Substitutions in a nanobody against a YolD-like protein

The target was a YolD-like family protein from Kroppenstedtia pulmonis, possibly a single domain of it. No binding was measured; every structure and effect described here came from computer prediction.

Target sequence: MNLDRFHLSHWKDLSFEERLKALQDLEHHYAKVQGRKPRNVESEKMPGLNYMGYYDPSQDIIKINEDHIKQDDFHYCCVETVIHEGRHAYQEE

Starting nanobody: QVQLVESGGGLVQPGRSLRLSCAASGYSVSKYIRAWYRQAPGKQRELVASILSSGETVYADSVKGRFTISRDNGKNTVYLQMNSLKPEDTAVYYCNVFLSEYWGQGTQVTVSS

Residues are numbered sequentially along each chain, without an antibody numbering scheme. The nanobody sat mainly against helices. Its framework residues L47 and D61 met the target's H29, Y30 and V33. CDR2 lay across target Y30, Q34, E80, I83, H84 and R87, while CDR1 touched target Y76 and E80. In CDR3, F98 and L99 reached target L3, F6, L26, Y76 and V79. Each variant was compared with the best design up to that point, called the working design.

Variant 1. L52->N changed a CDR2 leucine that packed against target E80 and I83. It ranked far lower, and the model could not place it with confidence. Asparagine is shorter and polar, so it probably made a poor partner for the target's isoleucine.

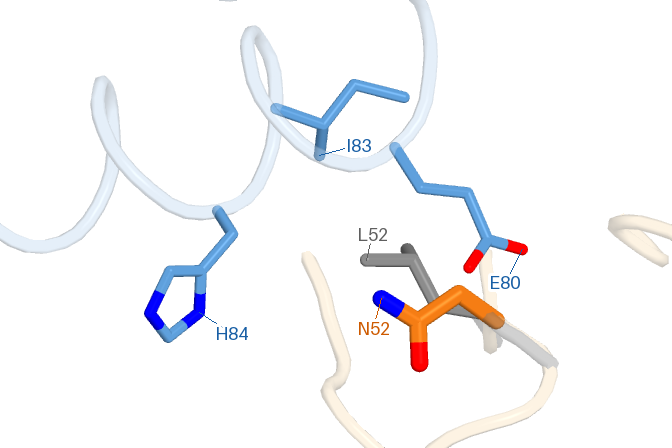
L52->N laid onto the working design's pose near target E80, I83 and H84, with the old side chain gray, the new one orange and target residues blue. The close-ups each come from a single predicted structure, whose polar contacts are dashed; a bond that most other predictions lack is treated as absent in the text.

Variant 2. I33->Y replaced a CDR1 residue resting on target E80. The substitution was predicted to be deleterious. Tyrosine still touched E80, but binder S50 no longer packed on target Y30, and binder F98 left target L3 and L26. The larger ring may have shifted the neighboring loops.

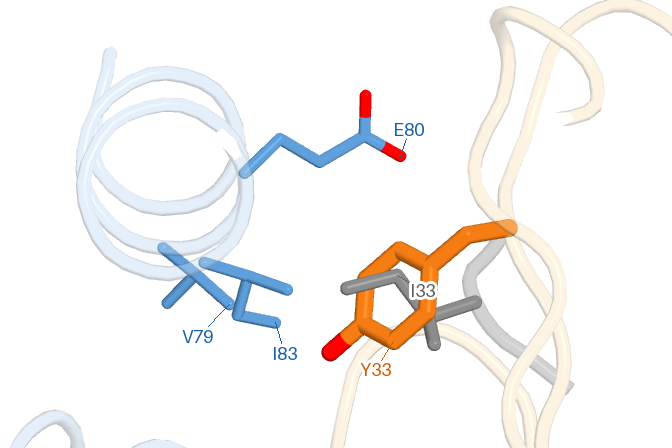
I33->Y beside target V79, E80 and I83.

Variant 3. L52->F put an aromatic ring in place of the leucine against target E80 and I83. This variant scored far below the working design and had no reliable docking position. With both asparagine and phenylalanine faring badly, the site seemed to need leucine's shape as well as its nonpolar character.

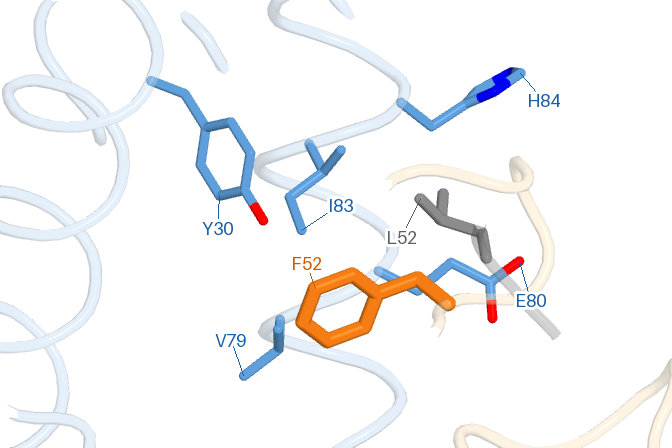
L52->F among target Y30, E80, I83 and H84.

Variant 4. S50->A altered a CDR2 serine that packed on target Y30 and hydrogen-bonded to it. The change was computed to be strongly unfavorable, leaving the complex uncertain. Alanine is serine without the hydroxyl, which suggested that this hydrogen bond helped anchor the interface.

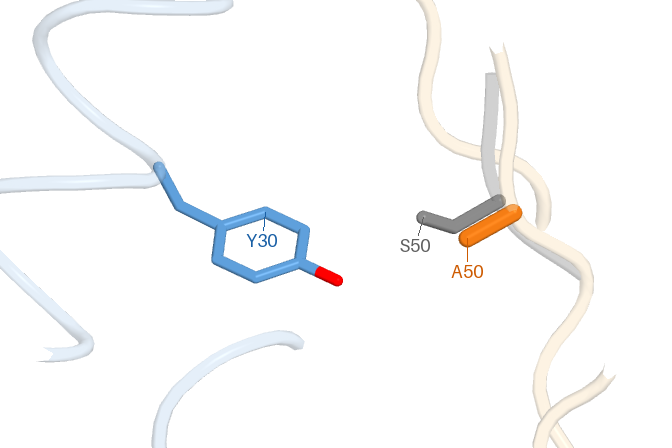
S50->A next to target Y30.

Variant 5. S50->A, V58->Y and Y59->W were combined in CDR2. The serine had bonded to target Y30, the valine had packed on target Y30, Q34 and R87, and the tyrosine had only grazed target V33 and Q34. The variant underperformed badly in silico, with no dependable pose. S50->A had done that alone, so little could be learned about the other two.

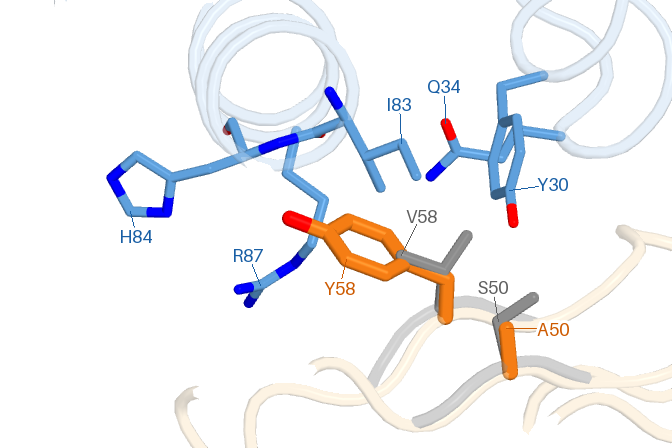
V58->Y and S50->A laid onto the working design's pose near target Y30, Q34 and R87.

Variant 6. S100->G removed a CDR3 side chain that just brushed target H7. It ranked higher and became the working design. The backbone of G100 now hydrogen-bonded to H7. Binder F98 moved from target L3 and L26 onto target Y76, which binder L99 released. Glycine allows backbone angles that other residues resist, and it probably let the loop settle differently.

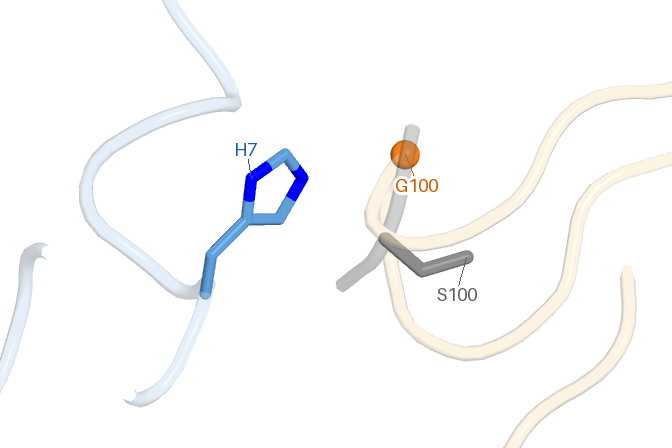
S100->G next to target H7.

Variant 7. E56->M, V58->A and L99->M came together. E56 had hydrogen-bonded to target H84 and formed a salt bridge with target R87; V58 had touched target Y30 and Q34; L99 had packed on target F6, L26 and V79. The set was predicted to be highly deleterious, and its placement was unresolved. Losing the charge pair was one plausible cause, but no substitution was isolated.

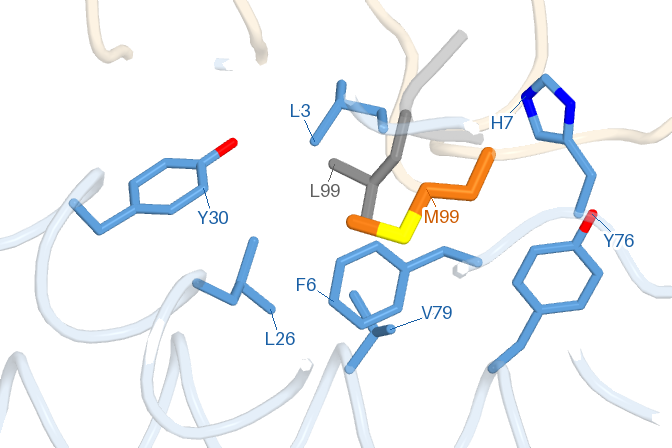
L99->M among target F6, L26, Y76 and V79.

Variant 8. R34->K, Y59->G and F98->R changed one residue in each CDR. R34 had no lasting target contact, Y59 skimmed target V33 and Q34, and F98 lay against target H75, Y76 and V79. The variant outperformed the working design in silico, and all three substitutions were carried forward. K34 and G59 remained peripheral. R98 packed on Y76 and hydrogen-bonded to it, and the backbone of binder L99 gained a bond to target H7. Arginine can both lie along a tyrosine ring and bond to its hydroxyl, though its share of the gain was unknown.

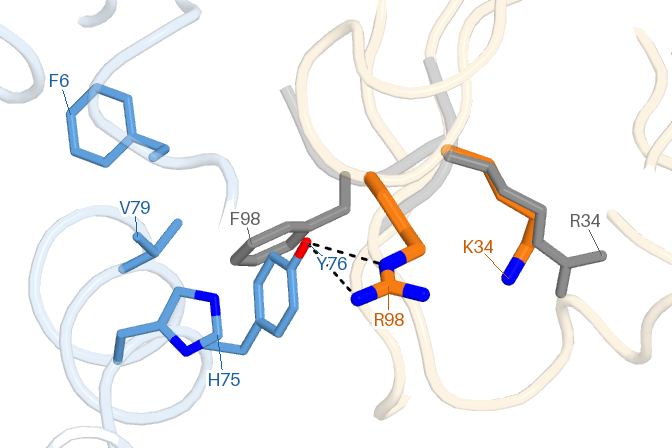
F98->R and R34->K with target H75, Y76 and V79.

Variant 9. V58->R replaced the valine nestled against target Y30, Q34 and R87. It ranked much lower, and no credible arrangement of the complex emerged. A long cationic side chain may have crowded this spot and repelled the target's R87.

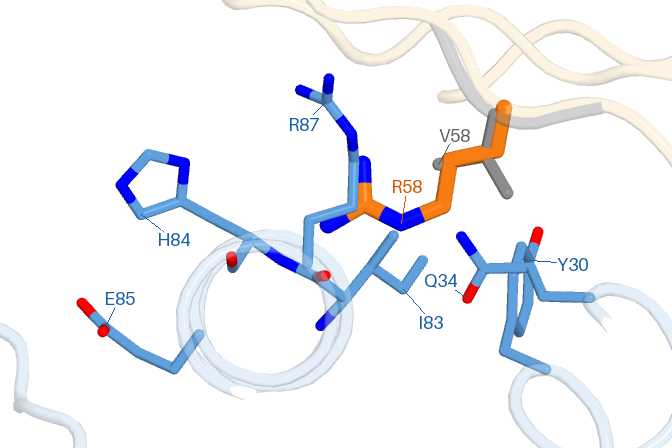
V58->R laid onto the working design's pose near target Y30, Q34 and R87.

Variant 10. S53->D, R98->Q and L99->W were introduced together. S53 had hydrogen-bonded to target E80 through both side chain and backbone, R98 had engaged target Y76, and L99 had packed on target F6 and V79 while bonding to target H7. The combination was computed to be very unfavorable and could not be docked reliably. Aspartate beside the acidic E80 and a bulky tryptophan were both possible causes.

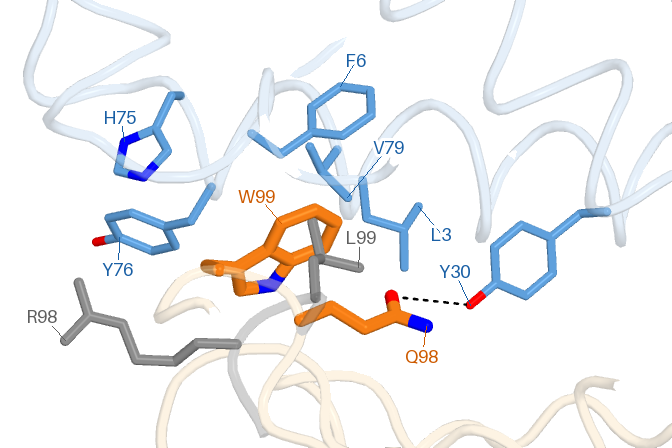
L99->W and R98->Q with target F6, Y76 and V79.

Variant 11. V58->Y, now alone, enlarged the residue touching target Y30, Q34 and R87. The variant scored well below the working design, by a large margin. Tyrosine kept those contacts and added target I83, but binder S50 lost its packing on Y30. As with arginine, extra bulk here may have disturbed the fit around Y30.

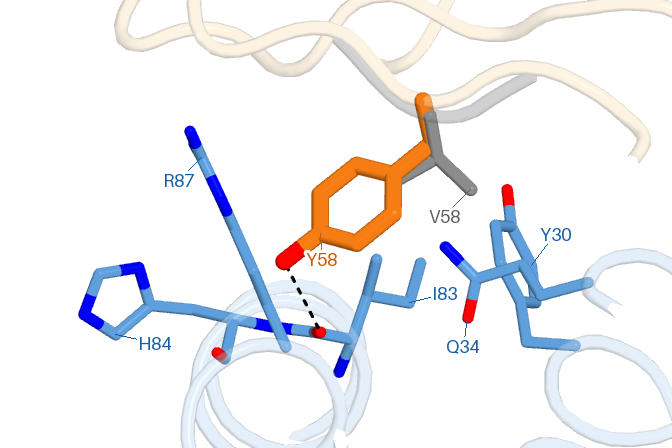
V58->Y among target Y30, Q34, I83 and R87.

Variant 12. Y32->I, E56->Y and E101->L altered a tyrosine that packed on target Y76, the glutamate paired with target H84 and R87, and a CDR3 glutamate hydrogen-bonded to target H7 and Y76. Together they were predicted to be severely deleterious, with the pose left in doubt. Removing both carboxylates probably cost useful polar interactions, although the individual effects could not be separated.

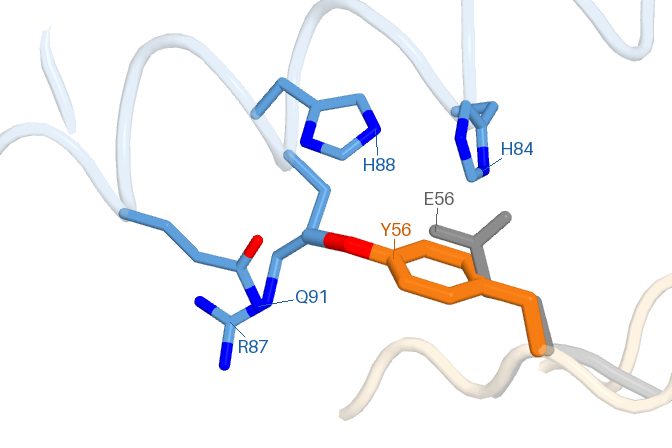
E56->Y near target H84, R87 and H88.

Variant 13. G59->Y restored the original residue where glycine made only glancing contact with target V33 and Q34. The change was predicted to be neutral, and glycine was kept. Tyrosine was just as peripheral; binder I33 gained contact with target E80, and binder D61 lost its packing on target Q34. This suggested that the gain in variant 8 came from R34->K, F98->R or both.

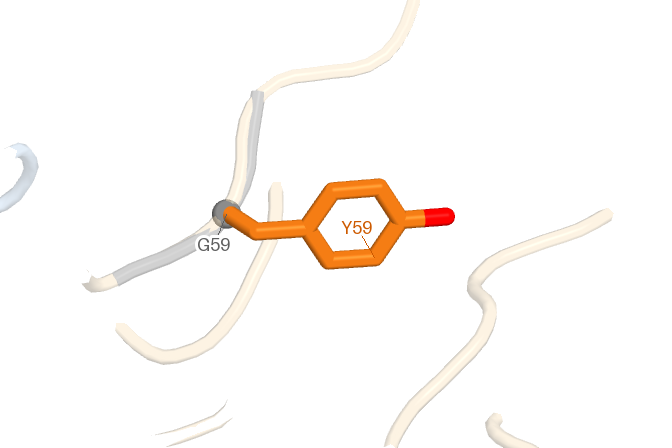
G59->Y, with no target residue close enough to be drawn.

Variant 14. L99->V shortened the leucine that packed on target F6 and V79 and bonded through its backbone to target H7. It underperformed by a wide margin in silico. Valine kept the packing but lost the backbone bond. Binder R98 also left target Y76, and binder E56 stopped packing on target H84. Branching close to the backbone may have distorted CDR3.

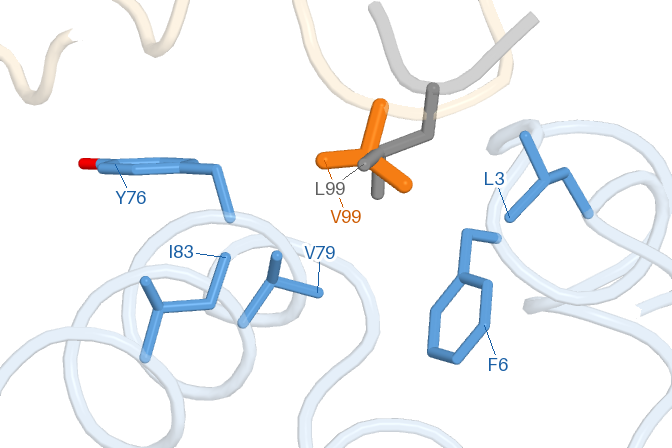
L99->V among target F6, Y76 and V79.

Variant 15. L52->Y exchanged the leucine on target E80 and I83 for a ring bearing a hydroxyl. The variant ranked far lower and lacked a trustworthy pose. Like the earlier results with phenylalanine and asparagine, this pointed to a snug site suited to a medium-sized aliphatic side chain.

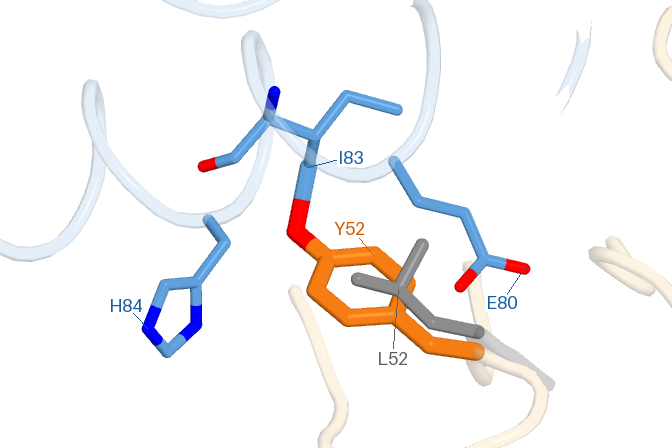
L52->Y beside target E80, I83 and H84.

Variant 16. S50->T added a methyl group to the serine that packed on and bonded to target Y30. The substitution was predicted to be beneficial and entered the working design. Threonine kept both interactions. Binder L99 regained target Y76, while binder Y32 left it, R98 lost its hydrogen bond to it, and E101 lost its backbone bond to target H7. The contacts did not clearly explain the gain, but the methyl may have steadied the hydroxyl that alanine lacked.

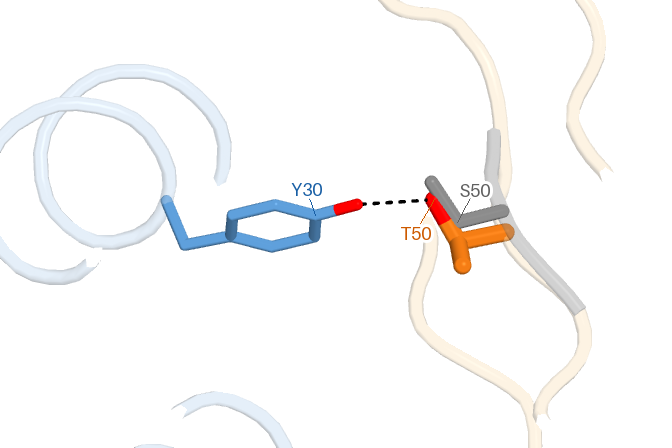
S50->T next to target Y30.

Variant 17. G100->Q placed a long polar side chain where glycine now lightly touched target L3 and H7. It was computed to be highly unfavorable. Glutamine packed on L3 and hydrogen-bonded to the backbone of target M1, so the contacts gave no reason for the drop. Since serine had also ranked below glycine, the loop probably favored a flexible backbone here.

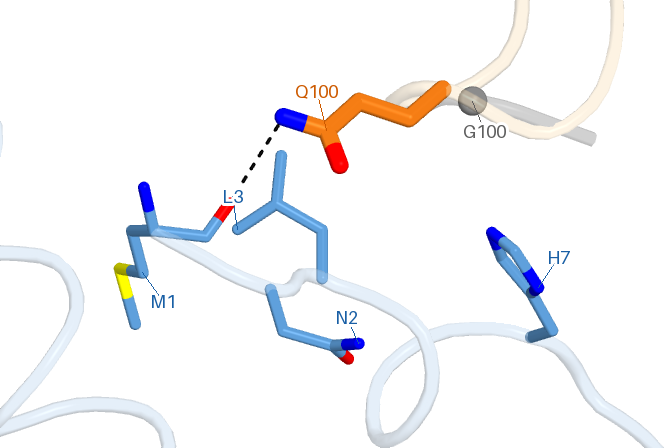
G100->Q near target M1, L3 and H7.

Variant 18. S53->R, R98->F and E101->D changed the serine bonded to target E80, the arginine resting on target Y76, and the glutamate that packed on target H7 and bonded to Y76. The variant scored far below the working design. R53 formed a salt bridge with E80 and touched Y76, but F98 shifted to target V79, which binder L99 vacated. D101 kept H7 and lost the bond to Y76, perhaps being too short. The new salt bridge apparently could not offset the other changes.

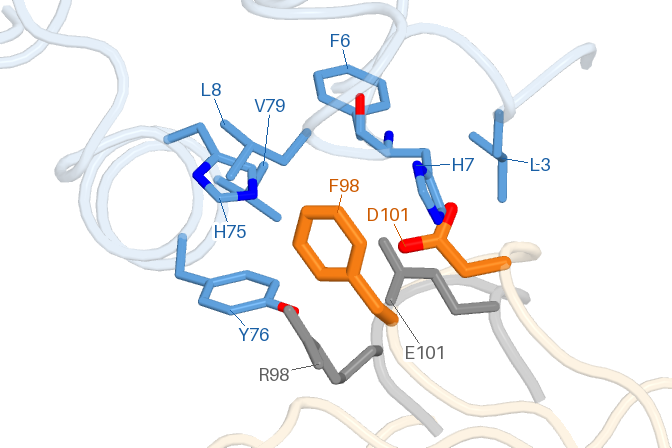
R98->F and E101->D with target H7, Y76 and V79.

Variant 19. E56->S, L99->F and E101->H were combined. E56 had engaged target H84 and R87; L99 had contacted target L3, F6, H7, Y76 and V79; E101 had met target H7 and Y76. This variant ranked lower. S56 merely packed on R87, F99 traded Y76 for target L26, and H101 kept only H7. Binder Y32 and I33 picked up Y76, while L52 left target E80. The lost glutamate interactions may have mattered, but none was tested alone.

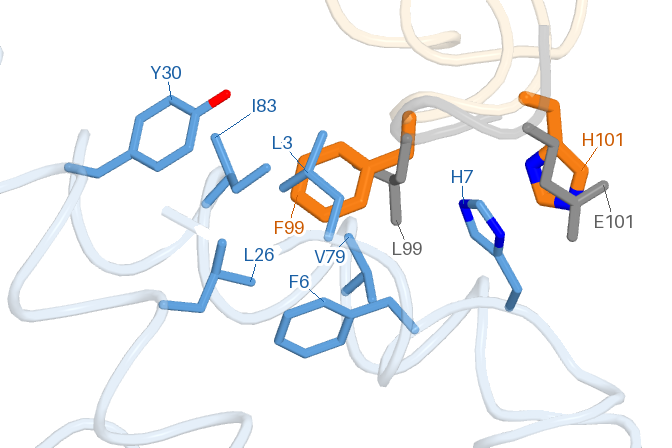
L99->F and E101->H with target F6, H7, L26 and V79.

The best design overall was variant 16, carrying R34->K, S50->T, Y59->G, F98->R and S100->G. It ranked far higher than the starting nanobody, and its interface was predicted with confidence.

Final nanobody: QVQLVESGGGLVQPGRSLRLSCAASGYSVSKYIKAWYRQAPGKQRELVATILSSGETVGADSVKGRFTISRDNGKNTVYLQMNSLKPEDTAVYYCNVRLGEYWGQGTQVTVSS

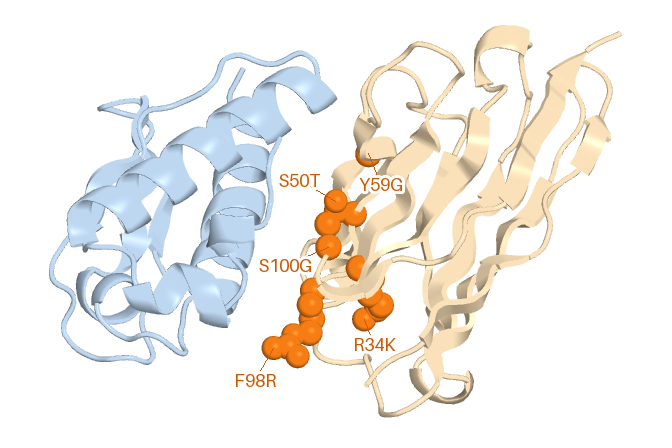
The final complex, with the target pale blue, the binder pale orange and the side chains that differ from the start as orange spheres.

The predictions favored a closely fitted CDR2: a small hydroxyl side chain at binder position 50, preferably threonine, for target Y30; leucine at 52 for target E80 and I83; and a compact valine at 58 for target Y30 and Q34. Framework L47 and D61 covered the neighboring stretch around target V33. In CDR3, the predictions favored leucine at 99 against target F6 and V79, followed by glycine at 100.

Less certain, because they were changed only in combinations, were the binder's S53 for target E80, E56 for target H84 and R87, R98 for target Y76, and E101 for target H7 and Y76. Binder position 59 accepted glycine or tyrosine alike. The predictions disfavored aromatic or polar residues at 52, loss of the hydroxyl at 50, large side chains at 58, tyrosine at 33, valine at 99 and glutamine at 100, even when a substitution added contacts.